The target is the bacterial large ribosomal subunit protein bL25.

Target sequence: MSNFSLPAETRAKTGKGASRALRREGRVPVVVYGGNAEPVAAHVEEKELVRLLNTGNFFDGEVEIVVDGAAVKTVAKDVAVHPVTDRPEHVDFLRV

Starting nanobody, numbered sequentially along its chain: QVQLVESGGGLVQAGGSLRLSCAASGSISRILYMGWYRQAPGKQREVVATSALKGNTDYADSVKGRFTISRDNDKNTVDLQMNNLKPEDTADYYCRAQIKLLSGKWESYWGQGTQVTVSS

This is the structural model for those sequences.
Amino acid sequence: MSNFSLPAETRAKTGKGASRALRREGRVPVVVYGGNAEPVAAHVEEKELVRLLNTGNFFDGEVEIVVDGAAVKTVAKDVAVHPVTDRPEHVDFLRV
Amino acid sequence: QVQLVESGGGLVQAGGSLRLSCAASGSISRILYMGWYRQAPGKQREVVATSALKGNTDYADSVKGRFTISRDNDKNTVDLQMNNLKPEDTADYYCRAQIKLLSGKWESYWGQGTQVTVSS
């Protein structure tokens, strides 16, 4: 089982405009949900996310999301990838 | 349901070439990653070559300059051109893919493997 660690930062502002601005800055919006807790909206560095995606193991194991220094164990449930640019646009992480 | 089928393995003399092919079929929405792995008897399976997002390719050091991976997204195939083969390349070769199903679920798949034997 592959185990990855992915640093994230919480985001205060959401929506299409805010998400587009993050992507221009090389960050990808993510959500951490489930586990009978409120969803956490965050963002991660695109270069690091792409590195993990290119391993071919991203969906095979746990991903530890480190949100502002606090670790949350998750599994990746979905990645939205732009159909033309092939860049990741959003990731859904489910708490385990 | 997705199936990966490898072909092109066989017996070849050292210094020779083989071309492996892997075809993915079934309930495929999108393929994120396709790659070739190999396993010699008594050894751990190791990555040989990969093709991922944005046309990113990568190779094991032991095969760089000799092997070339190519991918055809219209046919959902990945090929491995293996030149200047050495006896140490003898192994079972496996195709692997990370695929989004039509259901929306992401899953990893392995092929059954194709045997490559390189004689000295």

All structures and binding outcomes here come from prediction, and none has been measured.

The first step makes three mutations in the starting binder, our initial baseline: Y33E in CDR1, and A52S and K54S in CDR2. Tyr33 lies against target Asn54, Thr55 and Gly56, and Ala52 also touches Asn54. Binder Lys54 forms a salt bridge with target Glu46 and a backbone hydrogen bond to Asp86, and sits beside the like-charged Arg87. Predicted binding is much weaker, and the binder can no longer be placed reliably. Trading an aromatic ring for a charge may be costly, but the three effects cannot be separated.

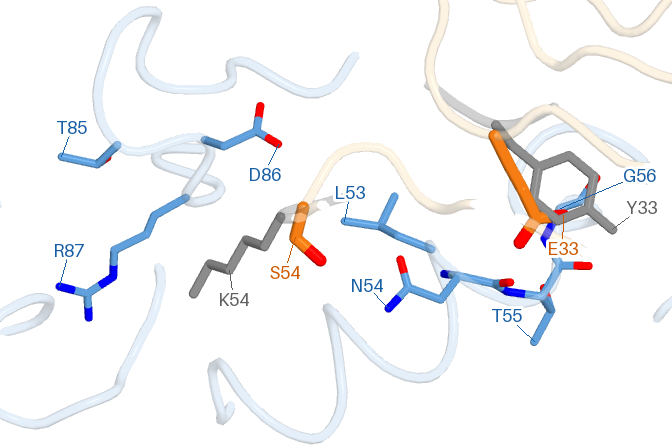
K54S and Y33E overlaid on the baseline pose near target Asn54, Gly56, Asp86 and Arg87, with old side chains gray, new ones orange and target residues blue. Each close-up shows one of several predicted models, with close polar atoms joined by dashes; the text follows the consensus of the predictions, so the two can differ.

Next comes R96S in CDR3. Arg96 hydrogen-bonds to target Asn57 and the backbone of Gly56, and forms a salt bridge with Asp60. The mutation is predicted to be strongly deleterious, leaving no dependable model of the complex. Serine is short and uncharged, so it probably cannot span these partners or complement the aspartate.

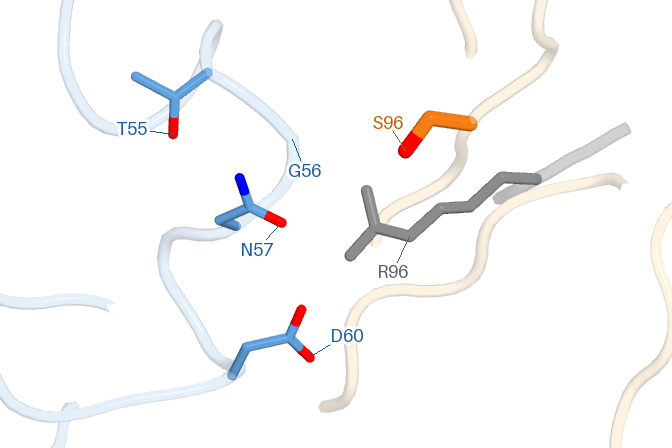
R96S beside target Thr55, Gly56, Asn57 and Asp60.

Y33F removes the hydroxyl from the binder ring that rests on target Asn54, Thr55 and Gly56. Predicted binding is about the same, and the baseline keeps tyrosine. Phenylalanine still covers Thr55 and Gly56, though the Asn54 contact drops away, which suggests that the hydroxyl contributes little.

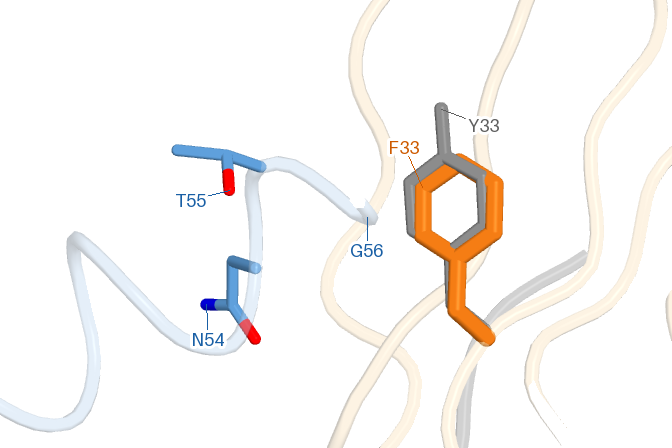
Y33F with target Asn54, Thr55 and Gly56.

Y33K replaces that same ring with a flexible, positively charged chain. This time predicted binding is much weaker, and the binder's position is uncertain. A flat ring probably suits this stretch because target Gly56, having no side chain, leaves backbone open to lie against. Lysine offers no comparable face.

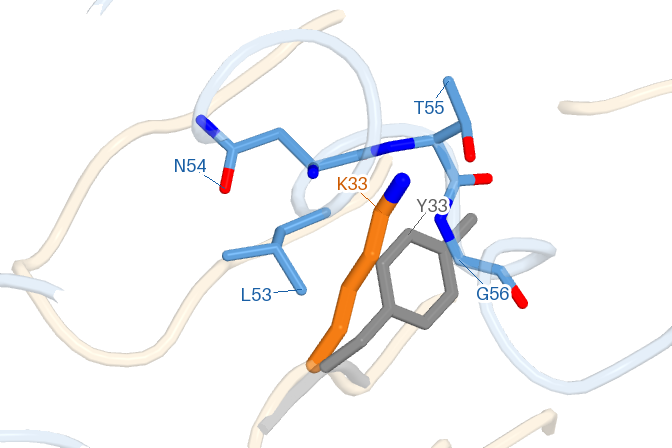
Y33K overlaid on the baseline pose, near target Leu53 through Gly56.

In CDR2, N56Y enlarges binder Asn56, which only grazes target Asn54. The change is predicted to be neutral and is not kept. The new tyrosine settles against Asn54 while binder Tyr33 loses its contact there, so the gain and loss may cancel.

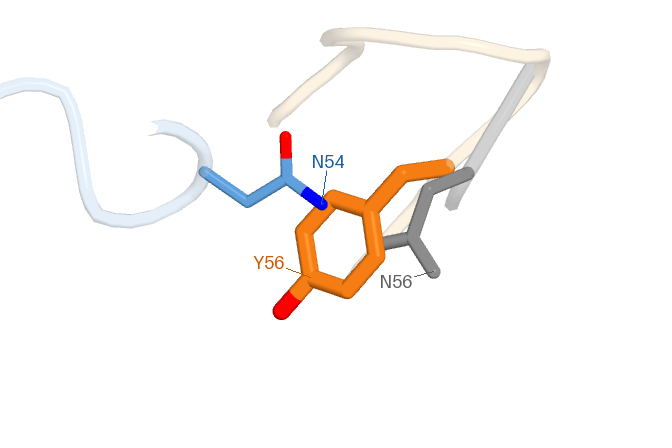
N56Y next to target Asn54.

The following step combines A52Y, L53H and S108K. Binder Ala52 touches target Asn54, binder Leu53 meets the target's own Leu53 and makes a backbone hydrogen bond to Asn54, and Ser108 in CDR3 hydrogen-bonds to target Asp60. Together the mutations are predicted to be highly deleterious. With no trustworthy bound structure, crowding at 52, lost hydrophobic contact at 53 and a broken hydrogen bond at 108 all remain possible causes.

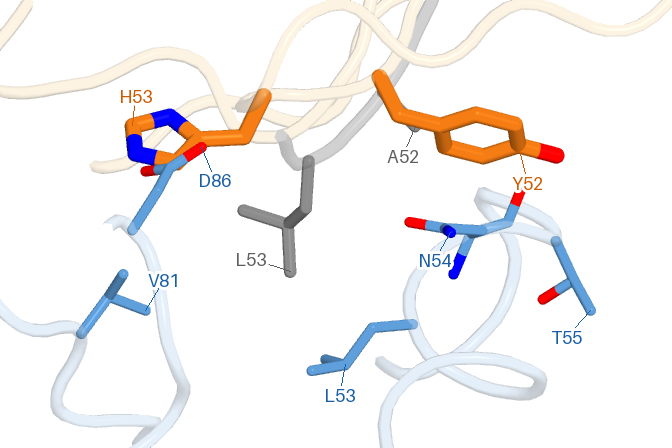
L53H and A52Y overlaid on the baseline pose, with target Leu53, Asn54, Val81 and Asp86.

K54R exchanges one positive side chain for another where binder Lys54 meets target Glu46, Asp86 and Arg87. Predicted binding is essentially unchanged, so lysine stays. Arginine reproduces the same contacts, including the close approach to the positive Arg87, which likely explains the tie.

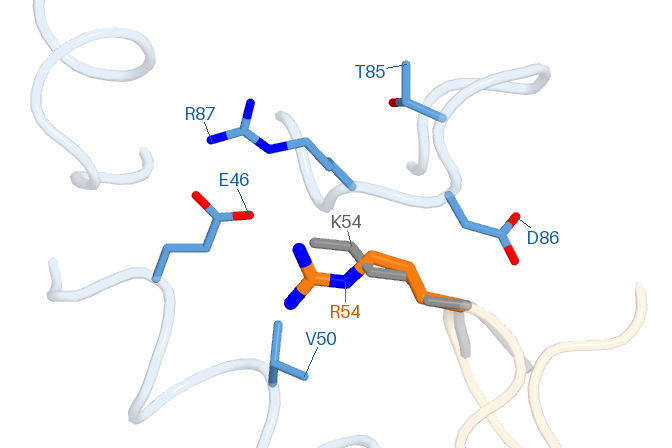
K54R among target Glu46, Asp86 and Arg87.

Y33N, L53W and K54A are then made together. They replace the binder's ring over target Asn54 to Gly56, its leucine against target Leu53, and its lysine paired with target Glu46. Predicted binding becomes far weaker, with no clear docking arrangement. Losing the ring, adding bulk or removing the salt bridge could each contribute.

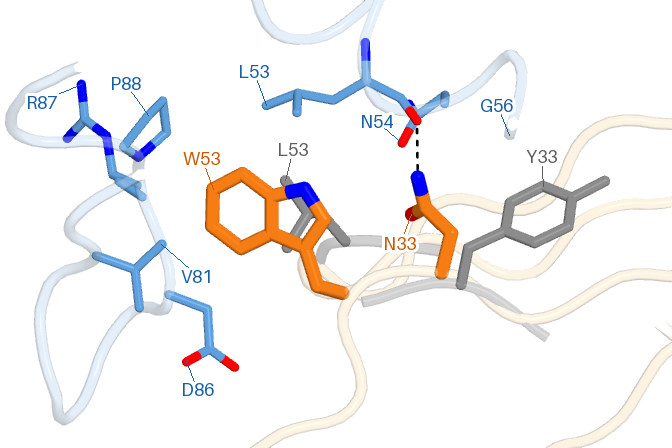
L53W and Y33N near target Leu53, Asn54, Gly56, Val81 and Asp86.

In CDR3, W106R replaces a tryptophan that leans on target Phe59 and hydrogen-bonds to Asp78. The mutation is predicted to be severely deleterious, and the complex cannot be modelled with confidence. Although arginine could in principle pair with Asp78, aromatic packing against Phe59 appears to matter more.

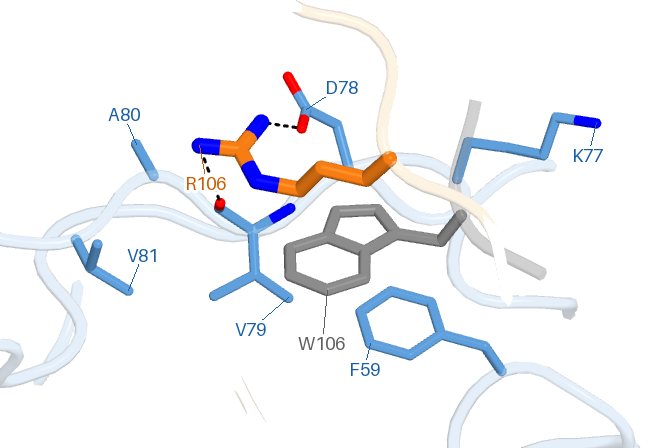
W106R with target Phe59 and Lys77 through Val81.

Y33M puts a flexible hydrophobic chain in place of the tyrosine covering target Asn54 to Gly56. Predicted binding is weaker, and the binder's placement is again unreliable. The loss is smaller than with lysine, suggesting that hydrophobicity helps here but does not substitute for a ring.

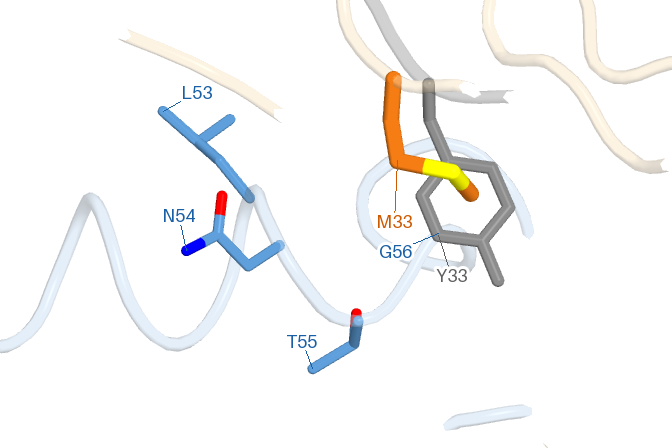
Y33M beside target Leu53 through Gly56.

Another step joins Y33Q, Q98G and W106Y. Binder Tyr33 covers target Asn54 to Gly56, Gln98 in CDR3 touches Gly56 and hydrogen-bonds to its backbone, and binder Trp106 contacts target Phe59 and Asp78. Predicted binding is much weaker, so the starting design remains the baseline. No reliable complex emerges. Stripping two contacts from Gly56 is a plausible cause, but a combined result cannot tell us about any single mutation.

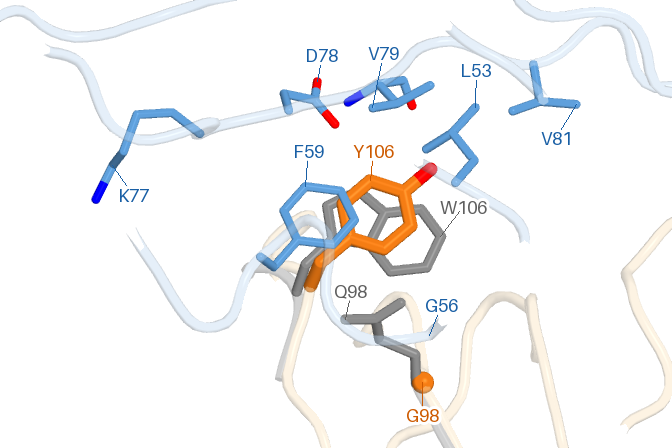
W106Y and Q98G overlaid on the baseline pose, with target Gly56, Phe59, Asp78 and Val79.

Now consider Y33F, D58E and W106Y. Binder Tyr33 rests on target Asn54 to Gly56 and Trp106 on target Phe59 and Asp78, while Asp58 in CDR2 has no consistent partner. The combination is predicted to be beneficial and becomes the baseline. Tyr106 keeps the Phe59 contact and the Asp78 hydrogen bond, lies along target Asp78 and Val79, and adds a hydrogen bond to the Val79 backbone. Phe33 covers the same three residues as before, and Glu58 stays unengaged.

Elsewhere, binder Gln98 gains a hydrogen bond to target Asp60 but loses its packing against Gly56, and binder Leu53 loses its backbone bond to target Asn54. The added contacts of Tyr106 offer a possible explanation for the gain, although no step tests W106Y alone.

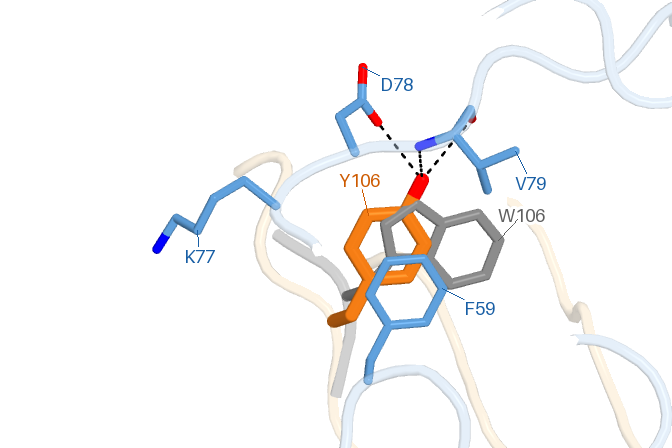
W106Y with target Phe59, Lys77, Asp78 and Val79.

On this baseline, L32F alters a CDR1 leucine that touches target Phe59. Predicted binding is stronger, and the mutation is carried forward. Phe32 reaches target Val79 and Val81 as well as Phe59, while binder Gln98 now rests against target Gly56 and Asn57. The larger ring probably covers this hydrophobic patch more completely.

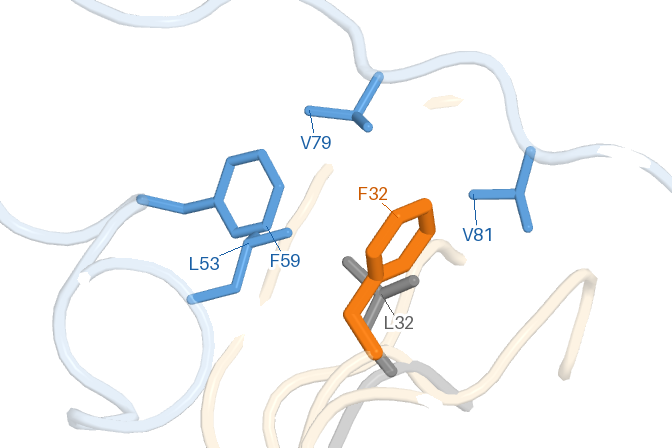
L32F among target Leu53, Phe59, Val79 and Val81.

S51A removes the hydroxyl from a CDR2 serine at the very edge of contact with target Asn54. It is predicted to be neutral, and serine is retained. Alanine is just as peripheral, so neither side chain seems to contribute much.

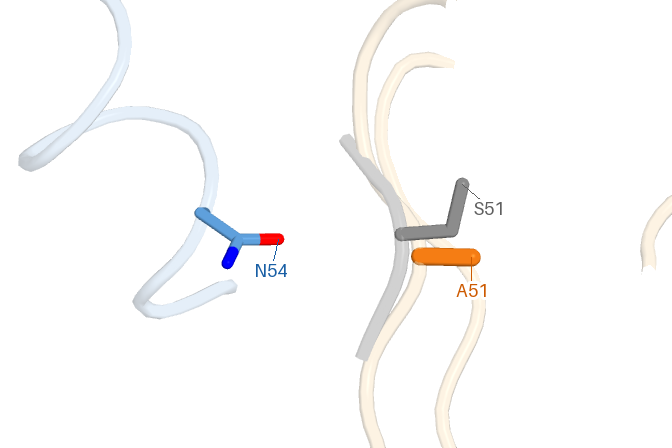
S51A near target Asn54.

One position along, A52V adds two methyl groups to a binder alanine that touches target Asn54 and makes a backbone hydrogen bond to it. This mutation is predicted to be beneficial and joins the baseline. Val52 lacks that hydrogen bond but contacts both target Leu53 and Asn54. The extra hydrophobic contact likely outweighs the loss.

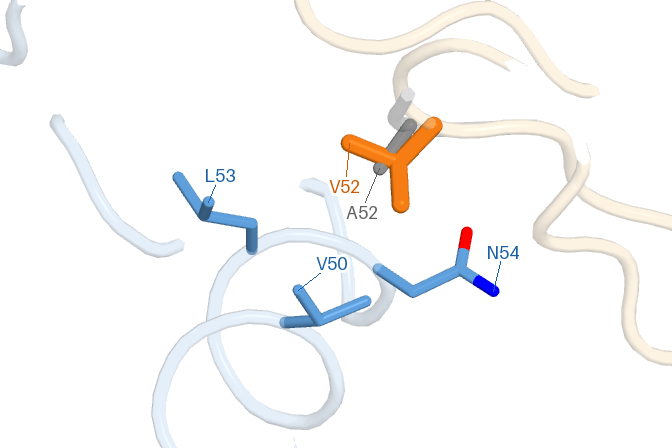
A52V with target Val50, Leu53 and Asn54.

T50H replaces a CDR2 threonine that hydrogen-bonds to target Asn54. Predicted binding is much weaker, and threonine stays. Histidine presses against Asn54 and hydrogen-bonds to both its side chain and its backbone, and binder Glu58 also gains packing and a hydrogen bond there. These contacts do not explain the loss, a reminder that a busier interface need not be a better one.

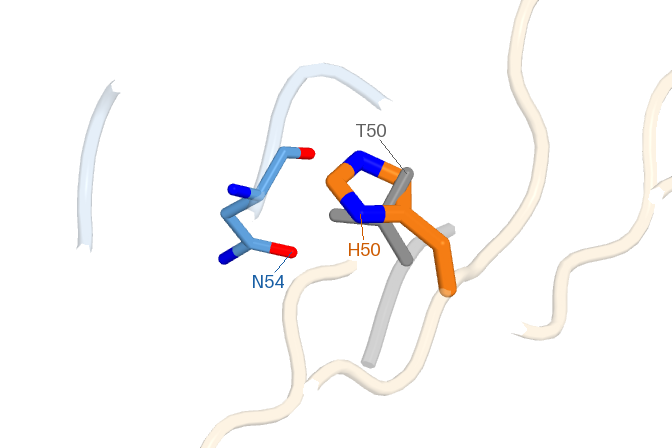
T50H beside target Asn54.

The best design overall carries L32F, Y33F, A52V, D58E and W106Y. Its interface is modelled with confidence, and its predicted binding is much stronger than that of the start.

Final sequence: QVQLVESGGGLVQAGGSLRLSCAASGSISRIFFMGWYRQAPGKQREVVATSVLKGNTEYADSVKGRFTISRDNDKNTVDLQMNNLKPEDTADYYCRAQIKLLSGKYESYWGQGTQVTVSS

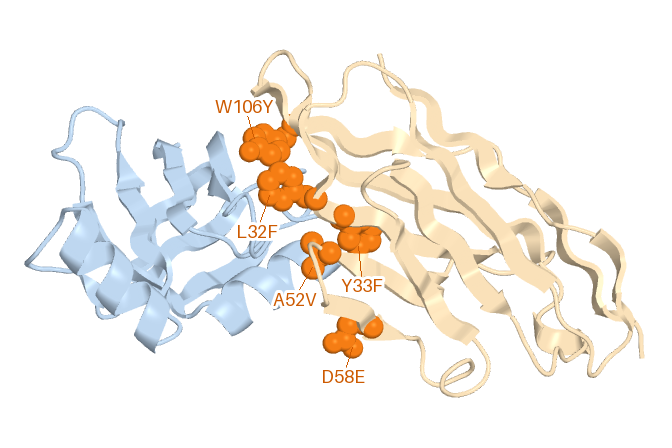
The final complex, with the target pale blue, the binder pale orange and the side chains that differ from the start as orange spheres.

Against this target, the predictions favor aromatic side chains at three binder positions. Phe32 covers the hydrophobic patch of target Phe59, Val79 and Val81. Phenylalanine or tyrosine at 33 lies over target Thr55 and Gly56. Tyr106 combines packing against Phe59 with hydrogen bonds to the target strand at Asp78 and Val79. In CDR2, a modest hydrophobic residue, Val52, reaches target Leu53, while binder Leu53 ends up against target Val81, Asp86 and Pro88.

The favored design also keeps a polar network. Binder Arg96, Gln98 and Ser108 hold the target loop from Gly56 to Asp60, and Arg96 has the clearest individual support. Binder Thr50 hydrogen-bonds to target Asn54, and binder position 54 accepts lysine or arginine. Binder Arg30 and Lys100 form salt bridges with target Asp86 and Asp78 respectively, although no step probes them.

The predictions disfavor lysine or methionine at binder position 33, serine at 96, arginine at 106 and histidine at 50. They reward keeping the rings and the Arg96 anchor while enlarging hydrophobic side chains moderately where nonpolar target surface lies within reach.